# Shaping a nanobody against a Leptospira response regulator

The target is a putative response regulator from Leptospira. The site lies mostly toward the C-terminal end of the sequence shown, spanning a strand, neighbouring helices and their loops.

Target sequence: MTKKNILIVEDEPFLGLNIKQKIESFGFHVIAVVPSGDEAFQIVSEKVPDLILMDINLEGSLDGIETAESLREQFSVPVLFLTGFLDETSKQRINQNSSYAYLMKPFSTDQLKEAVTGFMV

Starting nanobody: QVQLVESGGGLVQAGGSLRLSCAASGFTGNFRVSGWYRQAPGKQRELVAAIFLGGRPYYGDSVKGRFTISRGNAKNTVYLQMNSLSVEDTAVYYCARIADGQLAFGDEDVYDYWGQGTQVTVSS

Every verdict on binding here comes from a computed assessment of a predicted structure, and nothing is measured. Residues are numbered sequentially along each chain, without an antibody numbering scheme. Each variant is built on and compared with the incumbent, the best design so far.

## F52M and Q102Y

The binder's F52, in CDR2, rests against target G118, and its Q102, in CDR3, against target Y102. How do methionine and tyrosine fare in their places?

Result: The pair is a predicted loss, and the starting design stays. The model cannot place this variant reliably, so contacts offer no explanation.

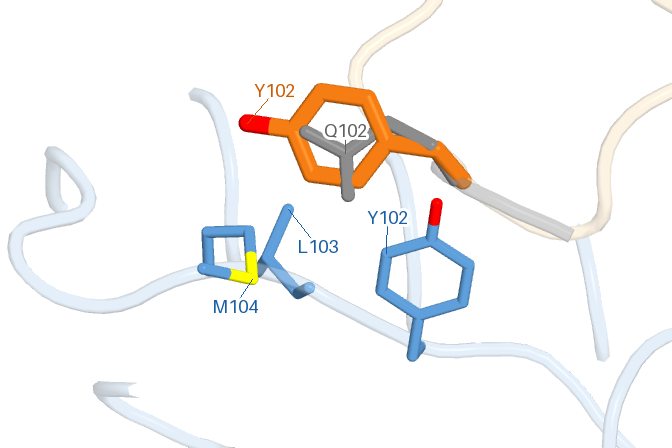
Q102Y near target Y102, L103 and M104, with the old side chain gray, the new one orange and target residues blue. Only one of the repeated predictions is pictured each time, with dashes for its possible hydrogen bonds; the text follows the consensus of the predictions, so the two can differ.

## G54I and F105K

G54 in CDR2 grazes target V121, while F105 in CDR3 lies against target E114. What happens with isoleucine and lysine?

Result: The variant is far less likely to bind, by the model, and is dropped. No dependable structure emerges. Lysine could pair with glutamate in principle, but losing the ring or crowding position 54 may matter more.

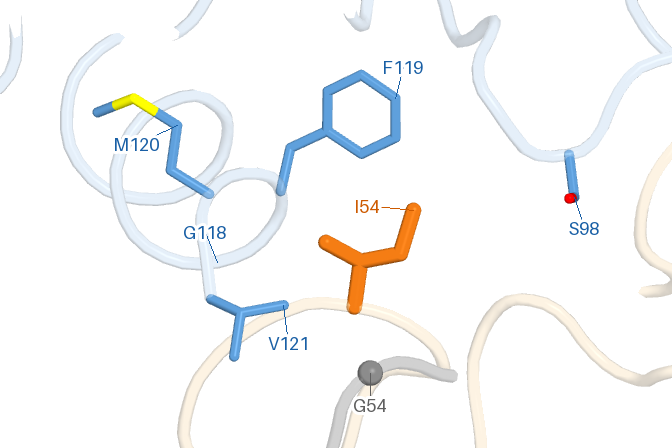
G54I laid onto the earlier design's pose, near target G118, M120 and V121.

## G54A and Y58L

Within CDR2, G54 brushes target V121 and Y58 leans on target E114. What follows from adding a methyl group to one and swapping the other's ring for leucine?

Result: Together the changes are predicted to be harmful, and neither is kept. The binding geometry is uncertain, and either could be responsible.

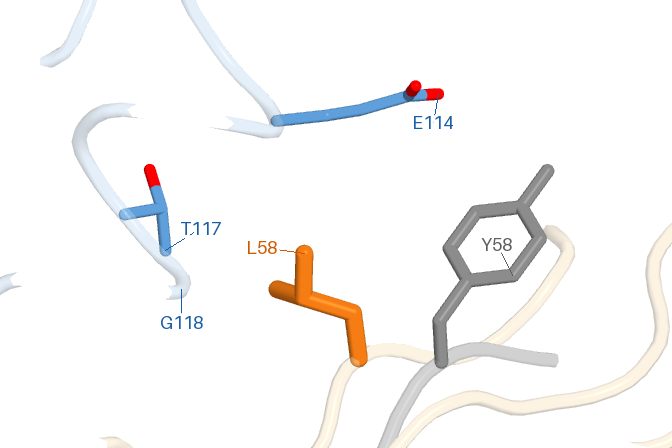
Y58L near target E114, T117 and G118.

## D100Q

D100 in CDR3 hydrogen-bonds to target N95 and Y102 and sits against the latter. How does a longer, neutral glutamine compare?

Result: A predicted loss leaves the incumbent standing. Aspartate's reach or charge may suit this spot better, though there is no trustworthy pose to check.

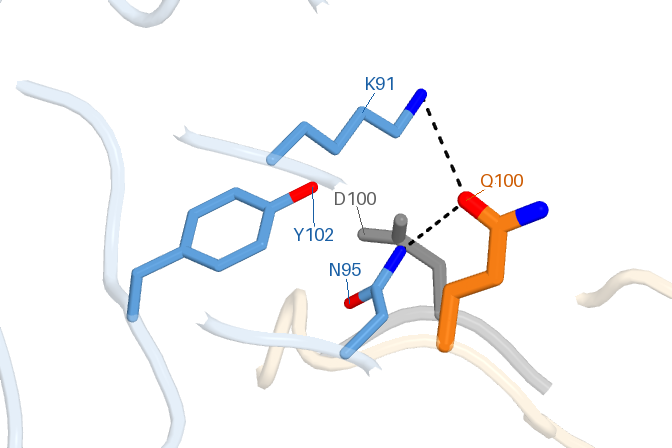
D100Q near target K91, N95 and Y102.

## G54N and Q102N

The binder's G54 skims target V121, and its Q102 touches target Y102. What does asparagine at both positions do?

Result: This is a predicted gain, and the variant becomes the incumbent. N54 nestles against target G118 and hydrogen-bonds to the backbone of G118 and M120, while N102 keeps the tyrosine contact. Binder R32 picks up target S98, and binder R56 loses G118. An amide meeting exposed backbone at a helix end plausibly explains the gain, although neither change is tested alone.

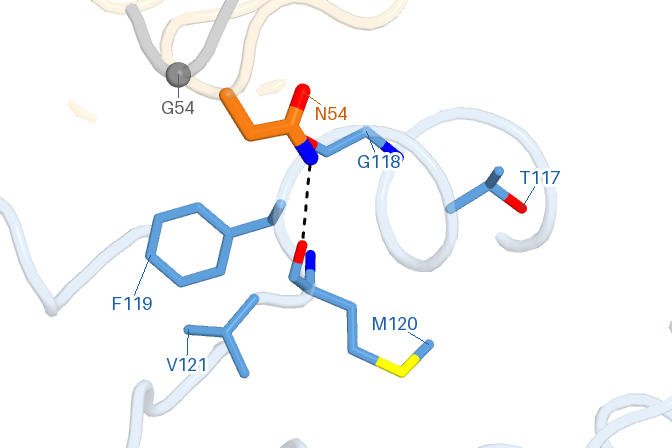
G54N near target T117, G118 and M120.

## N54F and F105R

The binder's N54 bonds to the backbone of target G118 and M120, and its F105 contacts target E114. How do phenylalanine and arginine perform there?

Result: The predicted loss is large, so the incumbent remains. The model settles on no clear pose. Phenylalanine cannot make the amide's hydrogen bonds, and arginine replaces a ring with a flexible charge; either may contribute.

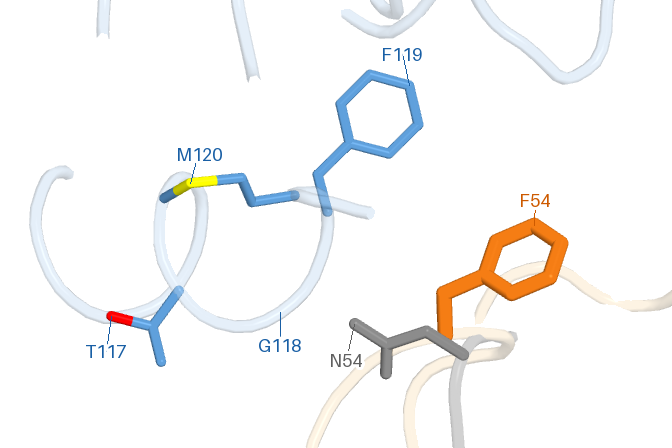
N54F laid onto the earlier design's pose, near target T117, G118, F119 and M120.

## A104N

A104 in CDR3 only just reaches target L103 and Q111. What comes of a larger, polar side chain?

Result: The change is predicted to be helpful and is carried forward. N104 fits against target L103 and M104 and hydrogen-bonds to the M104 backbone, while binder R56 regains target G118. Asparagine probably extends the loop's hold along the target strand.

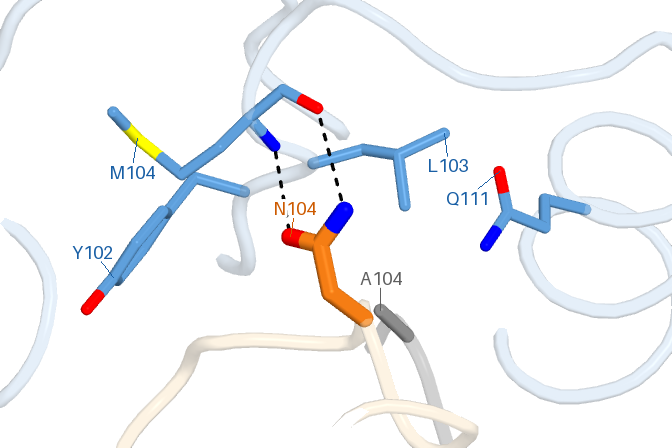
A104N near target L103, M104 and Q111.

## N102G and N104V

In CDR3, N102 touches target Y102, while N104 meets target L103 and bonds to the M104 backbone. What if they become glycine and valine?

Result: By the model, binding is far less likely, and both asparagines stay. No reliable complex is available, but valine cannot make a side-chain hydrogen bond, and glycine may loosen the loop.

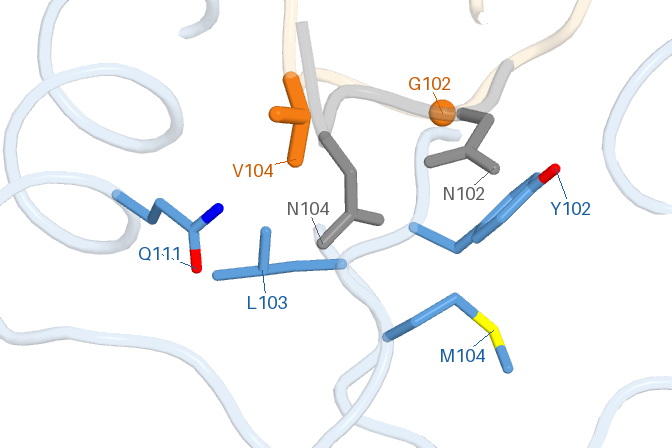
N104V and N102G near target Y102, L103, M104 and Q111.

## L103V and F105I

The binder's L103 sits among target A101, A115 and F119 and pairs its backbone with that of target Y102. Its F105 lies on target E114. How do smaller, β-branched residues compare?

Result: They bring a large predicted loss and are discarded. V103 keeps the backbone pairing and touches target L103 but no longer reaches F119; I105 still meets E114. Hydrogen bonds from binder N54 to target T117 and from binder D100 to target N95 disappear. Poorer filling of the hydrophobic patch is one possible cause, and the missing ring another.

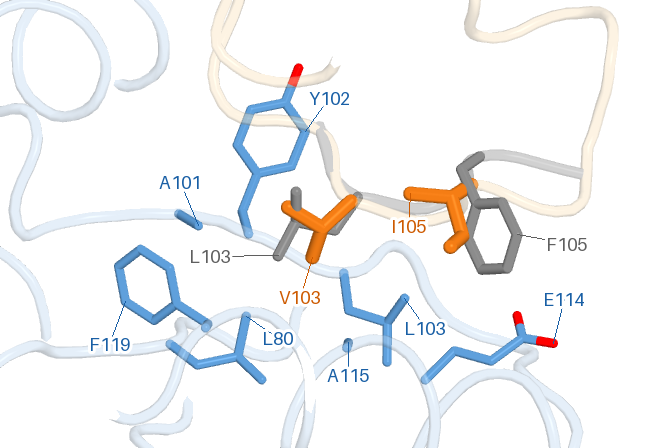
L103V and F105I near target A101, Y102, E114, A115 and F119.

## F105L

The binder's F105 rests on target E114. What is the effect of leucine, hydrophobic but not aromatic?

Result: Leucine is predicted to be harmful, so phenylalanine stays. L105 scarcely reaches E114, and binder D100 loses its bond to target N95 and its packing against target Y102. Hydrophobicity alone seems insufficient; the broad ring probably covers the glutamate's carbon chain better.

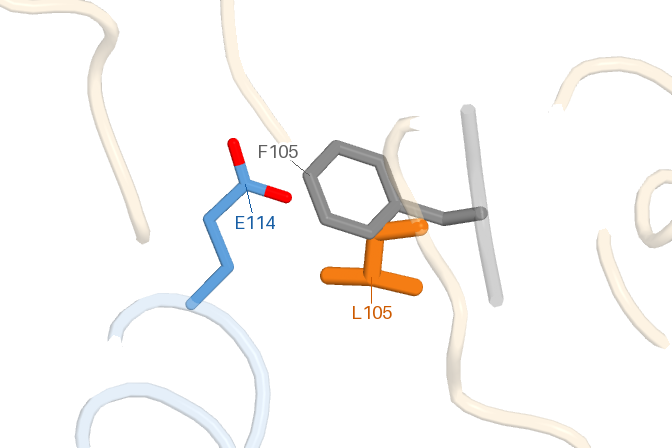
F105L beside target E114.

## R56S and N102G

R56 in CDR2 now forms a salt bridge with target E114, hydrogen-bonds to T117 and lies along T117 and G118. Binder N102 contacts target Y102. What happens when both are shortened?

Result: The variant is less likely to bind, by the model, and is set aside. S56 and G102 make only glancing contact, and binder D100 lets go of target N95 and Y102. New contacts from binder R32 to target S98 and binder F52 to target E114 and A115 apparently fail to compensate.

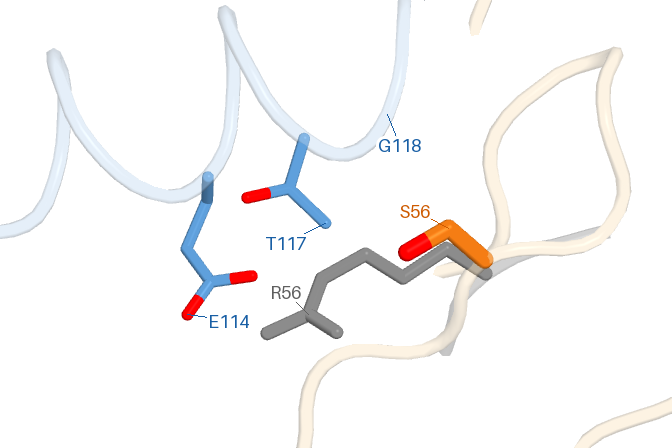
R56S near target E114, T117 and G118.

## R56N and G106T

The binder's R56 engages target E114, T117 and G118, whereas G106 in CDR3 has no consistent partner. How do asparagine and threonine fare?

Result: A predicted gain makes this the incumbent. N56 trades the salt bridge for a hydrogen bond to E114 and still touches T117 and G118. T106 bonds to and rests against target Q111. Binder F105 also reaches Q111, and binder F52 adds target E114 and A115, although D100 loses its hydrogen bonds and its contact with target Y102. Broader coverage of the helix may outweigh that cost, but the credit cannot be divided between the changes.

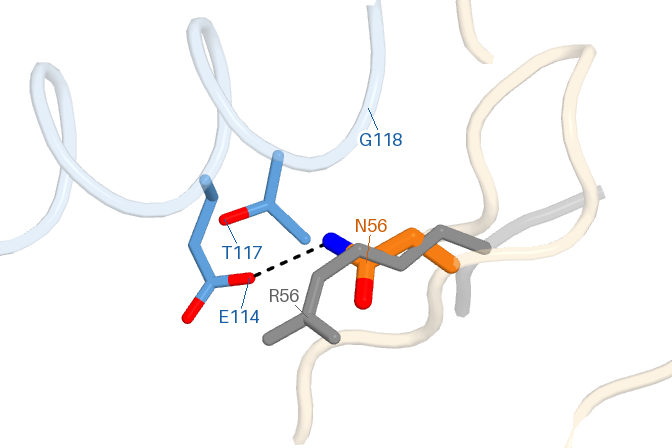
R56N near target E114, T117 and G118.

## F52T and G101K

The binder's F52 covers target E114, A115 and G118. In CDR3, the backbone of G101 bonds to target N95 and to the backbone of target Y102. What do threonine and lysine bring?

Result: The pair is predicted to be very harmful and is not adopted. With no credible pose, the reasons are tentative: threonine may cover too little helix, and lysine may crowd the paired backbones.

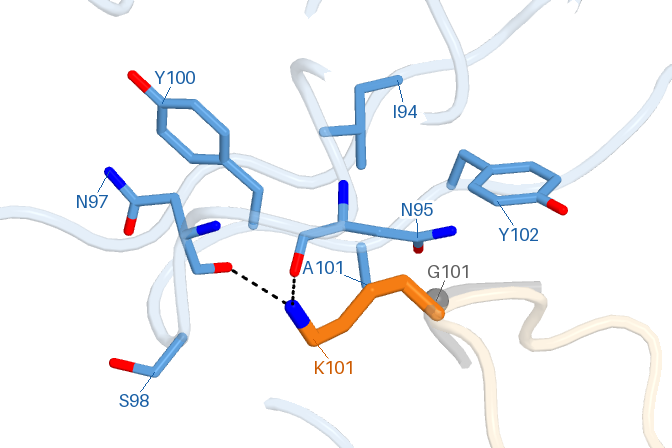
G101K near target N95, Y100, A101 and Y102.

## D109E

D109 in CDR3 makes no lasting contact with the target. What follows from lengthening it by one carbon?

Result: The change is predicted to be harmless but no improvement, so D109 stays. Glutamate likewise finds no partner, which probably explains the tie.

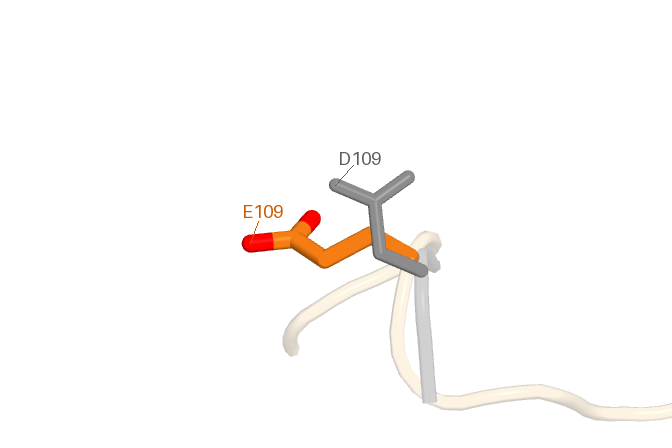
D109E, with no target residue close enough to be drawn.

## F105H

The binder's F105 now lies against target Q111 and E114. How does histidine's smaller, more polar ring compare?

Result: Histidine gives a predicted loss, and the incumbent holds. H105 touches the same residues, while binder T106 loses its packing against Q111 and binder D100 regains a bond to target Y102. These shifts do not clearly explain the outcome; a larger nonpolar ring may simply fit better.

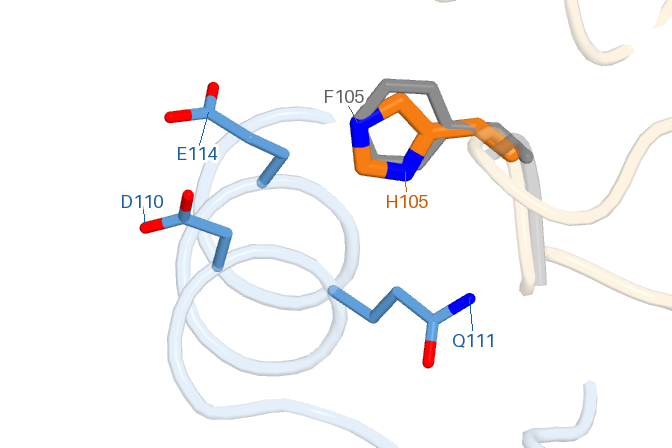
F105H near target D110, Q111 and E114.

## R32N

R32 in CDR1 hydrogen-bonds to the backbone of target Y100. What happens with a shorter, uncharged asparagine?

Result: The variant is about as likely to bind, by the model, and R32 is retained. N32 has no stable contact. Binder N54 shifts a backbone bond from target T117 to F119, binder N56 gains bonds to the target backbone at T117 and G118, and binder F52 loses target E114 and A115. The arginine's bond seems dispensable, or else is offset by this rearrangement.

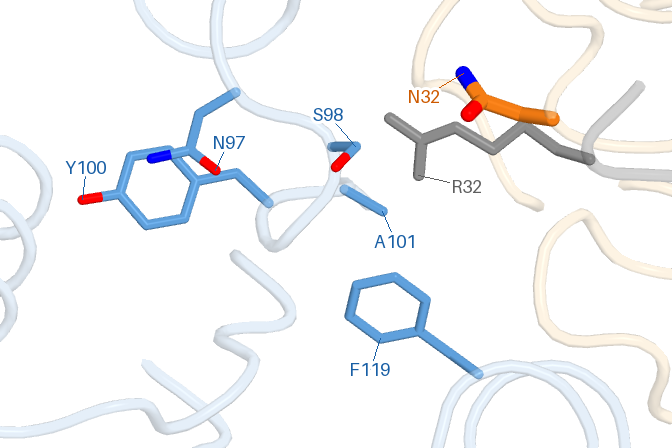
R32N near target N97, S98 and Y100.

## The final design

The best design carries G54N, R56N, Q102N, A104N and G106T. By the model, it is far more likely to bind than the starting nanobody, and its interface is predicted with confidence.

Final sequence: QVQLVESGGGLVQAGGSLRLSCAASGFTGNFRVSGWYRQAPGKQRELVAAIFLNGNPYYGDSVKGRFTISRGNAKNTVYLQMNSLSVEDTAVYYCARIADGNLNFTDEDVYDYWGQGTQVTVSS

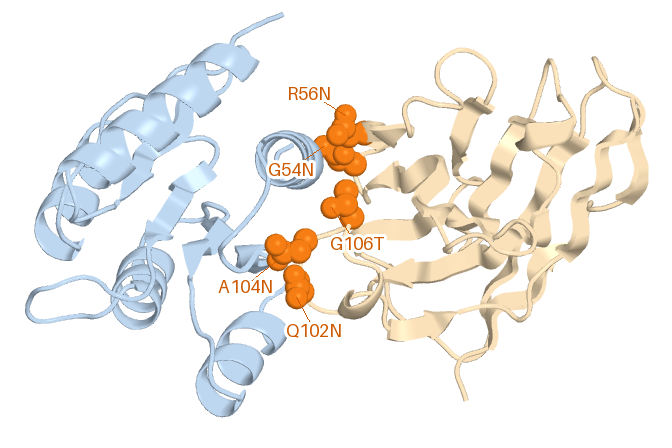
The whole final complex, with the target pale blue, the binder pale orange and side chains that differ from the start as orange spheres.

## What this target wants

The predictions favor a CDR3 that pairs with the backbone of target Y102 through binder G101 and L103, with the leucine reaching target A101, A115 and F119. Asparagine at binder position 104 extends that hold to the target's M104 backbone. At 100, aspartate is preferred to glutamine, though its hydrogen bonds do not persist.

Along the target helix from Q111 to G118, the favored binder keeps aromatic F52, Y58 and F105, with the clearest evidence for F105. Compact polar residues surround them: N54 for the backbone at the helix end, N56 for target E114 and T106 for target Q111. These, like binder N102, are supported only as parts of paired changes.

The predictions argue against leucine or histidine at binder position 105. Paired changes also caution against positive charge at 101 or 105, hydrophobic residues at 54, valine at 103 or 104, glycine at 102 and removing the CDR2 rings. Positions 32 and 109 tolerate the changes tried, with no predicted gain.